User: What surface does this minibinder cover on its target, a hemerythrin-like domain-containing protein from Lentisphaerota?

Target: MNSRNHTWIRSGVELVDEQHKEYFRRLDILLGMMEKSELNDYELRRSFDFFRSYAVVHFDTEELLMKISSYPETEGHMRTHEFFSETIERMAEELSVSRDISLVAEELKVFLTGWLEDHIETFDLKLTKFLKERVLANELKDS

Starting binder: DEDEEEEYDIEDFFLRIQAKFIKGAKKYIHDLLEKNGPKINVTILIILVLKAMSEFMKAERKIADELLAEQ

The predicted pose of the binder on its target:
Amino acid sequence: MNSRNHTWIRSGVELVDEQHKEYFRRLDILLGMMEKSELNDYELRRSFDFFRSYAVVHFDTEELLMKISSYPETEGHMRTHEFFSETIERMAEELSVSRDISLVAEELKVFLTGWLEDHIETFDLKLTKFLKERVLANELKDS
Amino acid sequence: DEDEEEEYDIEDFFLRIQAKFIKGAKKYIHDLLEKNGPKINVTILIILVLKAMSEFMKAERKIADELLAEQ
Repeated sequence: MNSRNHTWIRSGVELVDEQHKEYFRRLDILLGMMEKSELNDYELRRSFDFFRSYAVVHFDTEELLMKISSYPETEGHMRTHEFFSETIERMAEELSVSRDISLVAEELKVFLTGWLEDHIETFDLKLTKFLKERVLANELKDS
Repeated sequence: DEDEEEEYDIEDFFLRIQAKFIKGAKKYIHDLLEKNGPKINVTILIILVLKAMSEFMKAERKIADELLAEQ
């Protein structure tokens, strides 16, 4: 899914950009299975597991950086992380009782696609800009 | 046992390792800041976290790609 990978905005902070790339890469795998009608219950559960694990890594990384840098918008940013995690768990529960995995898979696709673009272009770009400015400001002081 | 599952399992396995690493870093840095707060250059911590995690991820991605290519 090359066009979707090329439309998101890079922050210029290598770590965050690489984490977003892994998110997009795995999302493309899920979408590919859906397009080919190859997605089964097992593969859908594995997708939930991946995005759950991804959320732990990505959100903990950003939360640590926000704490170290005293990022002023930490609370609002953390609420978006909580929203993602709660939504993923709700859909995973729906999967455990659903007889039609296609409906749950479509819900996950719409959520992952929409949330990622909103989160990257809004919250993560603000955080990475703040981090870059904090690093540059300290370099000037050292001179 | 299935090739597609092995591909996903490898990458999820690496995410779990990353999760343990960042959780440990959070605890260590929390303790460090409590013990030595005013003496700590936070810019160095920011750079360290960014660099360490990025290199860890790049190494894991390279290993994952090599393993998947062998299958």

Reply: Its two helices cover a mostly helical surface, where the target's nonpolar L15, F50, V57, L64, L65 and I68 lie among charged residues such as E14, E22 and R25. All structures and binding changes here are computed predictions, not observations.

User: With the starting binder as the current lead, what does E11F+V42F do? E11 forms a salt bridge with target R25, and V42 rests against target I68.

Reply: The mutant is predicted to bind far worse. F11 trades its bridge for contact with target E22 and F50, while F42 only grazes target I68. Either replacement could be responsible.

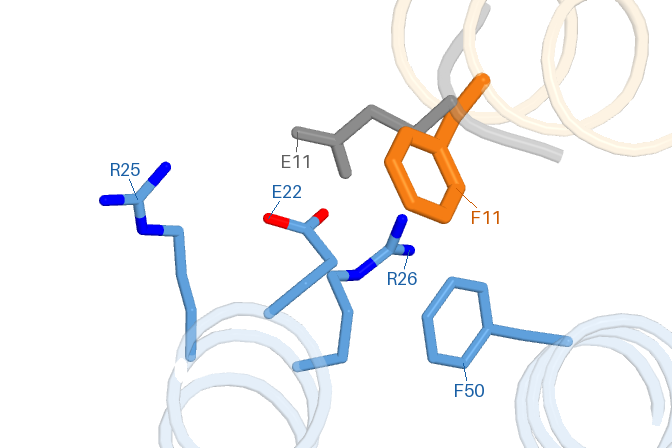
E11F beside target E22, R25, R26 and F50, with the old side chain gray, the new one orange and target residues blue. The close-ups each come from a single predicted structure, whose polar contacts are dashed; a bond that most other predictions lack is treated as absent in the text.

User: And T43D+L50Q? T43 touches target V135 and hydrogen-bonds to N138, while L50 nestles against target V13, L15 and L65.

Reply: A large predicted loss, with no reliable placement of the binder. Adding polarity at two largely nonpolar contacts may be too costly.

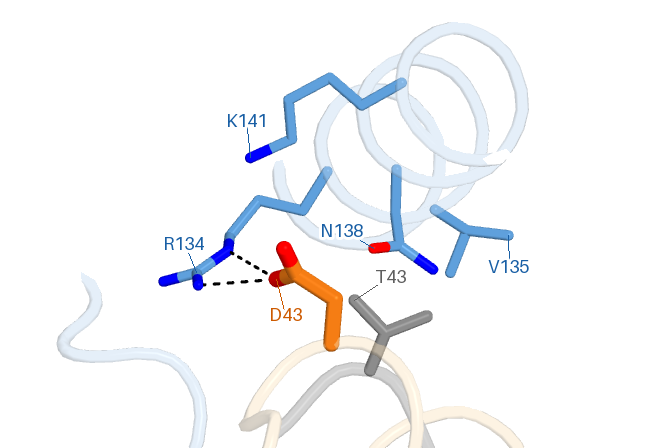
T43D beside target R134, V135, N138 and K141.

User: What about A25I+M57N? A25 grazes target L64, and M57 lies against target E18 and Q19.

Reply: It is predicted to be neutral. I25 settles onto target L64, whereas N57 makes little contact and binder I29 loses its packing. These changes may cancel.

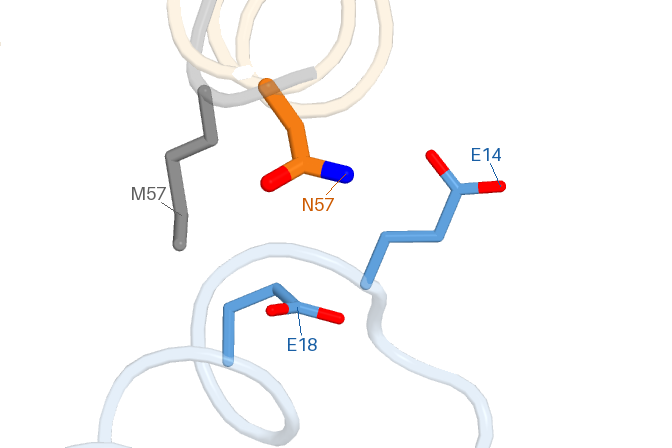
M57N near target E14 and E18, with the old binder overlaid on the new pose.

User: Binder L15 sits among target F50, S53, Y54 and V57, and L45 meets target I68. How does L15F+L45W fare?

Reply: It underperforms badly in silico. F15 keeps those neighbors and adds target E22, but W45 hardly reaches target I68. One or both rings may be too bulky to seat well.

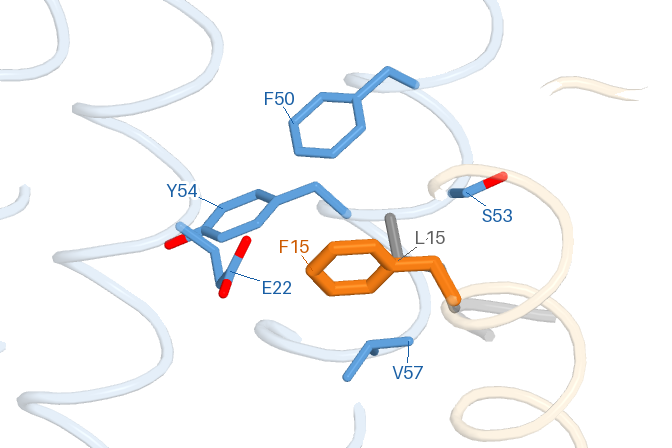
L15F among target E22, F50, S53, Y54 and V57.

User: What of E4F+E5Q+E7S+T43S? E4 lies near the like-charged target E43, E5 brushes target Y42, E7 has no stable partner, and T43 meets target V135 and N138.

Reply: Predicted binding is about unchanged. The three new loop residues make no lasting contact. S43 touches target N138 and hydrogen-bonds to the backbone of R134, so a smaller residue seems acceptable there.

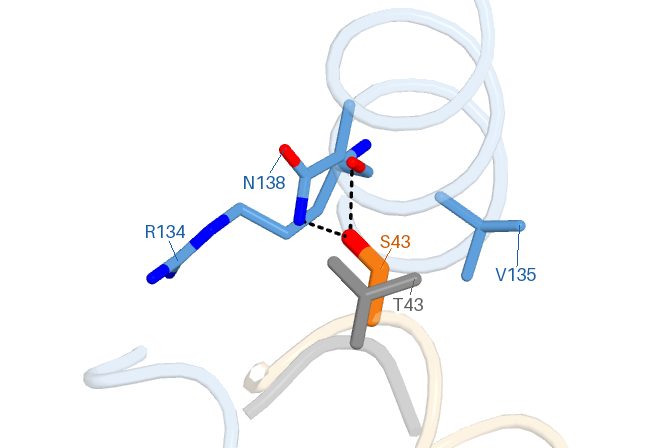
T43S beside target R134, V135 and N138.

User: And E11D+R16K+H30D+L50Q? E11 pairs with target R25, R16 and H30 skim target S53 and K67 respectively, and L50 covers target V13, L15 and L65.

Reply: The combination is neutral in silico. Q50 keeps only target L65, but D11 retains the bridge and D30 adds one to target K67, possibly compensating. K16 stays marginal.

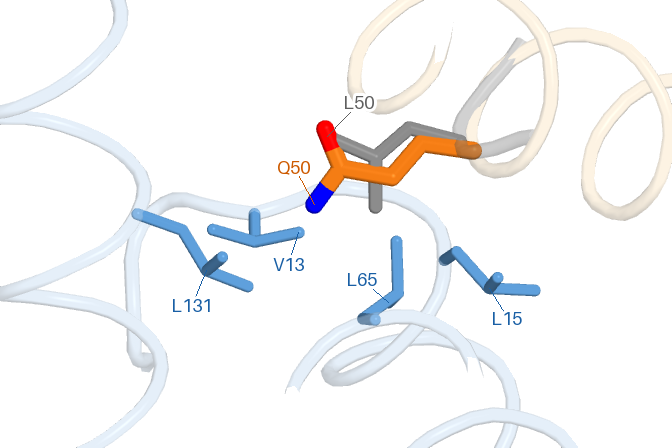
L50Q beside target V13, L15, L65 and L131.

User: How about L15F+I47V+M53W+M57T? Binder L15 occupies the patch around target F50, I47 touches target V135, M53 target L15, and M57 target E18 and Q19.

Reply: It is predicted to be strongly deleterious. F15 and V47 keep their partners, W53 spreads over target E14, L15 and E18, and T57 makes little contact. The binder shifts, perhaps to accommodate the larger rings.

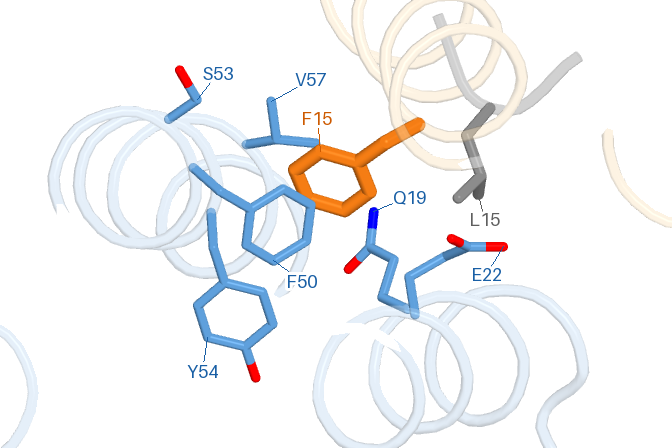
L15F near target F50, S53, Y54 and V57, with the old binder overlaid on the new pose.

User: What does E7D+S54L do? E7 has no stable partner, and S54 touches target L15.

Reply: This mutant is predicted to bind better and becomes the current lead. D7 hydrogen-bonds to target Y42, and L54 spans target E14, L15 and E18. Leucine plausibly buries more surface, including the glutamates' nonpolar stems, though either replacement could supply the gain. Binder D9 and E11 also gain bridges to target R26.

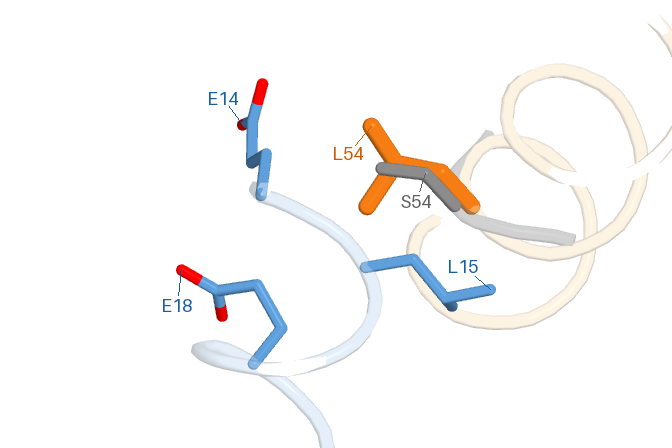
S54L beside target E14, L15 and E18.

User: And R16M+L50R? R16 skims target S53, and L50 covers target V13, L15 and L65.

Reply: The predicted loss is large. M16 has no steady partner. R50 bridges to target E14 and hydrogen-bonds to the backbone of G12, which probably cannot repay the lost nonpolar packing.

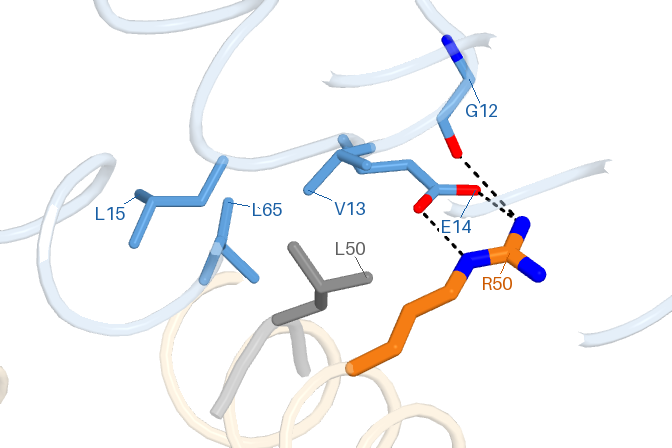
L50R beside target G12, V13, E14, L15 and L65.

User: D9 bridges to target R26 and R46, while R61 pairs with target E22 near the like-charged R25. What happens with D9E+R61H?

Reply: It underperforms the current lead in silico. Both positions lose their salt bridges, suggesting that reach and geometry matter as well as charge.

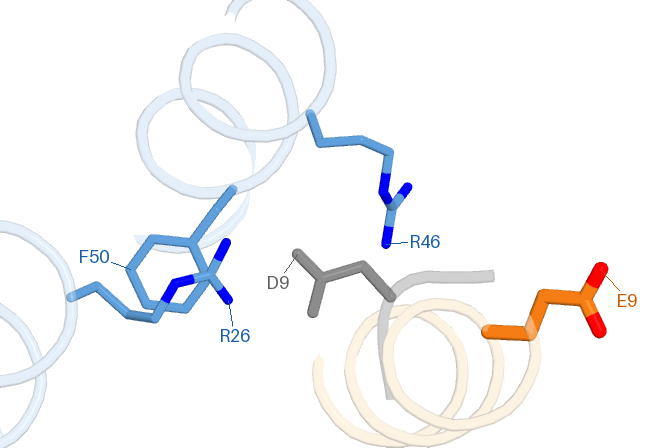
D9E beside target R26, R46 and F50.

User: What about D9E+L15Q+V49I+R61L? D9 and R61 make those bridges, binder L15 sits by target F50, and V49 meets target L64 and L65.

Reply: It is predicted to bind much worse, and no dependable pose emerges. Putting a polar group in a nonpolar patch may compound the loss of charge pairs.

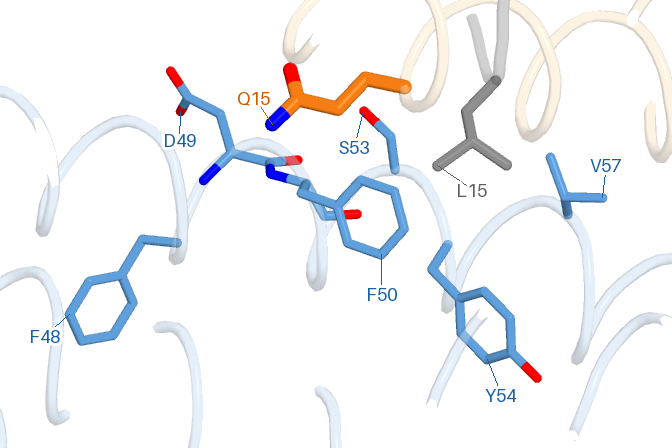
L15Q near target F50, S53, Y54 and V57, with the mutant overlaid on the earlier pose.

User: And D9S+D12K+T43W+M53V? D9 pairs with target R26 and R46, D12 contacts target D49 and S53, T43 target V135 and N138, and M53 target L15.

Reply: The set is strongly deleterious in silico, leaving the binder's position uncertain. Removing acids near target arginines could hurt, as could tryptophan's bulk.

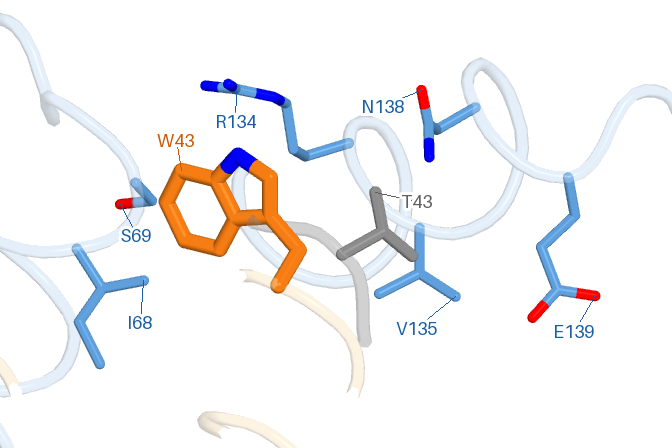
T43W near target R134, V135 and N138, with the mutant overlaid on the earlier pose.

User: How does D7E+L15E+I29H+L50K fare? D7 bonds to target Y42, I29 meets target L64 and I68, and the leucines cover the patches around target F50 and L65.

Reply: A large predicted loss, without a trustworthy pose to inspect. Burying charges in place of both leucines is a likely cause.

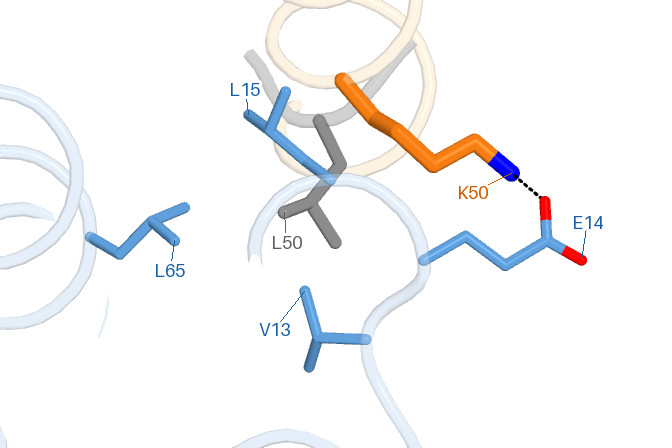
L50K beside target V13, E14, L15 and L65.

User: What of E11D+I22V+I29V+T43A? E11 now bridges to target R26 and touches F50, close to the like-charged E22. I22 meets target D60 and T61, I29 target L64 and I68, and T43 target V135 and N138.

Reply: It outperforms the current lead in silico and takes its place. D11 bridges to target R25 and avoids E22. V22 keeps target D60, while V29 and A43 retain their packing partners. Binder H30 gains a hydrogen bond to target K67. Shorter side chains may let the helices settle better, but no single replacement can be credited.

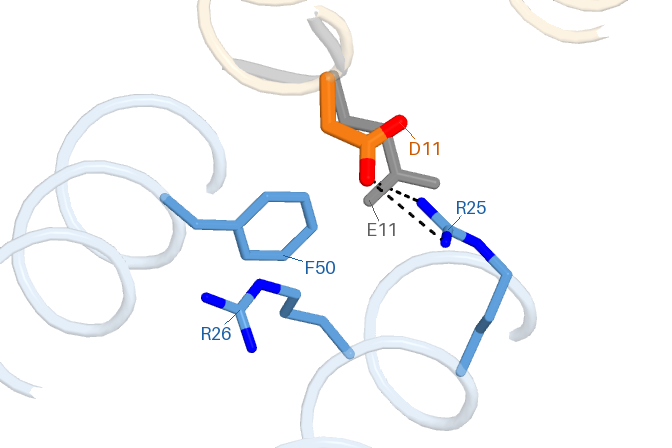
E11D beside target R25, R26 and F50.

User: And E5D+K58R? E5 has no steady contact, and K58 pairs with target E14.

Reply: No real change is predicted. D5 stays free, and R58 bridges to both target E14 and E18. An extra charge pair may add little where water competes for it.

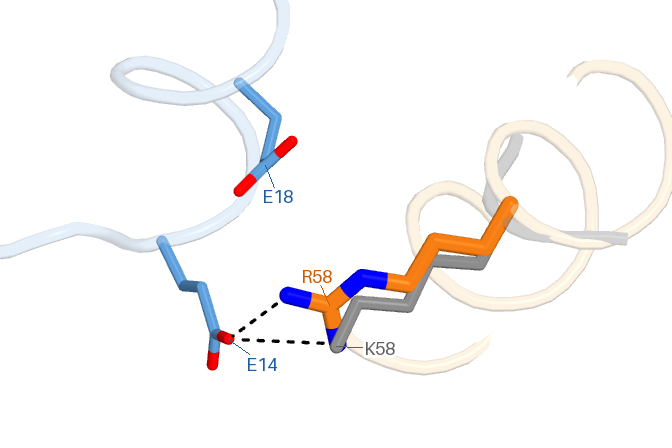
K58R beside target E14 and E18.

User: What about D12G+L33V+A43D+L54I? D12 hydrogen-bonds to target S53, L33 grazes target K67, A43 meets target V135 and N138, and L54 spans target E14, L15 and E18.

Reply: The mutant is predicted to bind far worse. I54 keeps its partners and D43 bridges to target R134, but G12 and V33 have none, and binder V29 and V42 leave target I68. Glycine may weaken the first helix, and aspartate may unseat the second.

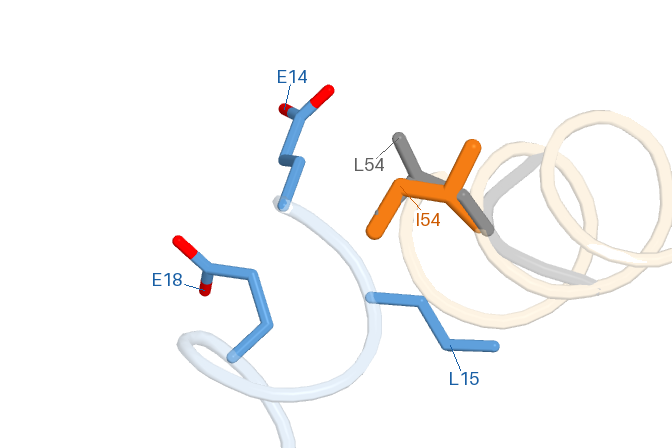
L54I beside target E14, L15 and E18.

User: And D12M+L50Q, where D12 bonds to target S53 and L50 covers target V13, L15 and L65?

Reply: That is a predicted loss. M12 lies against target D49, F50 and S53 without the hydrogen bond, and Q50 loses target V13. Earlier neutral mutants tolerated either glutamine here or loss of that bond, so the contacts do not settle the cause.

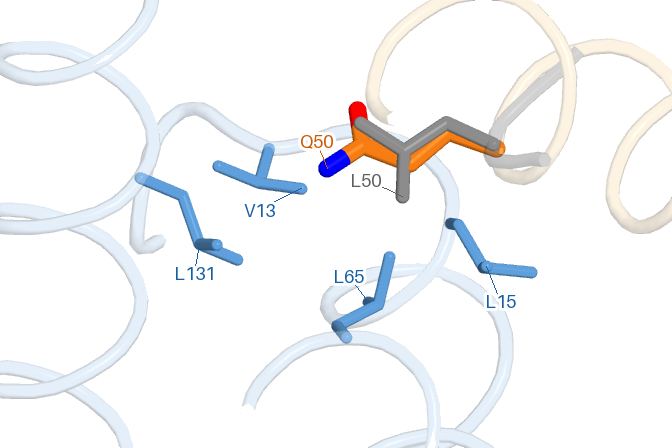
L50Q beside target V13, L15, L65 and L131.

User: How does R16F+V22A+V29A+A43I do? R16 skims target S53, V22 touches target D60, V29 target L64 and I68, and A43 target V135 and N138.

Reply: It underperforms heavily in silico. F16 finds no partner, A22 moves to target V57, A29 loses target I68, and I43 leaves both its former partners. The alanines may be too small and isoleucine too large.

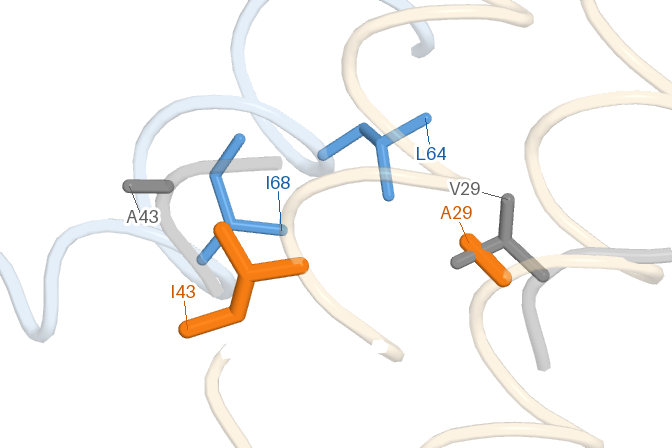
A43I and V29A near target L64 and I68, with the old binder overlaid on the new pose.

User: Which design comes out best, and what does this target want from a binder?

Reply: The best carries E7D+E11D+I22V+I29V+T43A+S54L. It has a confidently modelled interface and is predicted to bind better than the start.

Final binder: DEDEEEDYDIDDFFLRIQAKFVKGAKKYVHDLLEKNGPKINVAILIILVLKAMLEFMKAERKIADELLAEQ

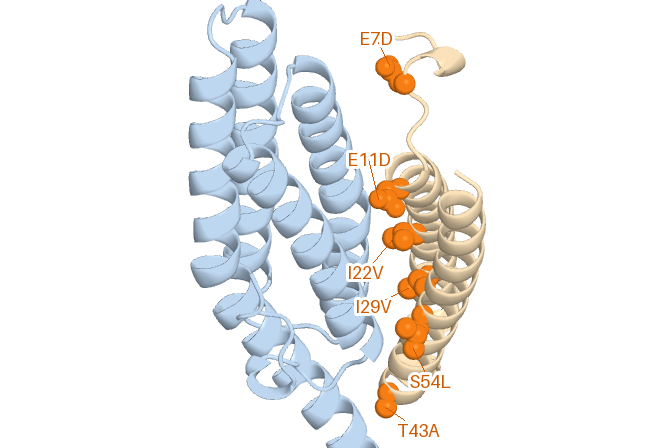
The final complex, with the target pale blue, the binder pale orange and side chains that differ from the start as orange spheres.

The predictions favor an aliphatic core: binder L15 against target F50, Y54 and V57, binder L50 and L54 around target L15, and binder V29, V42, L45, I46 and V49 around target I68. Valine suffices at binder positions 22 and 29, and a small residue suits 43.

Around that core they favor complementary polar groups, with binder D9 and D11 facing target R46 and R25, binder D12 bonding to target S53, and binder K26, K58 and R61 facing target acids.

They disfavor mutants with charges at binder positions 15 or 50, aromatic bulk in the core, or a large or acidic residue at 43. Since every mutant combines replacements, these preferences for individual positions remain inferences.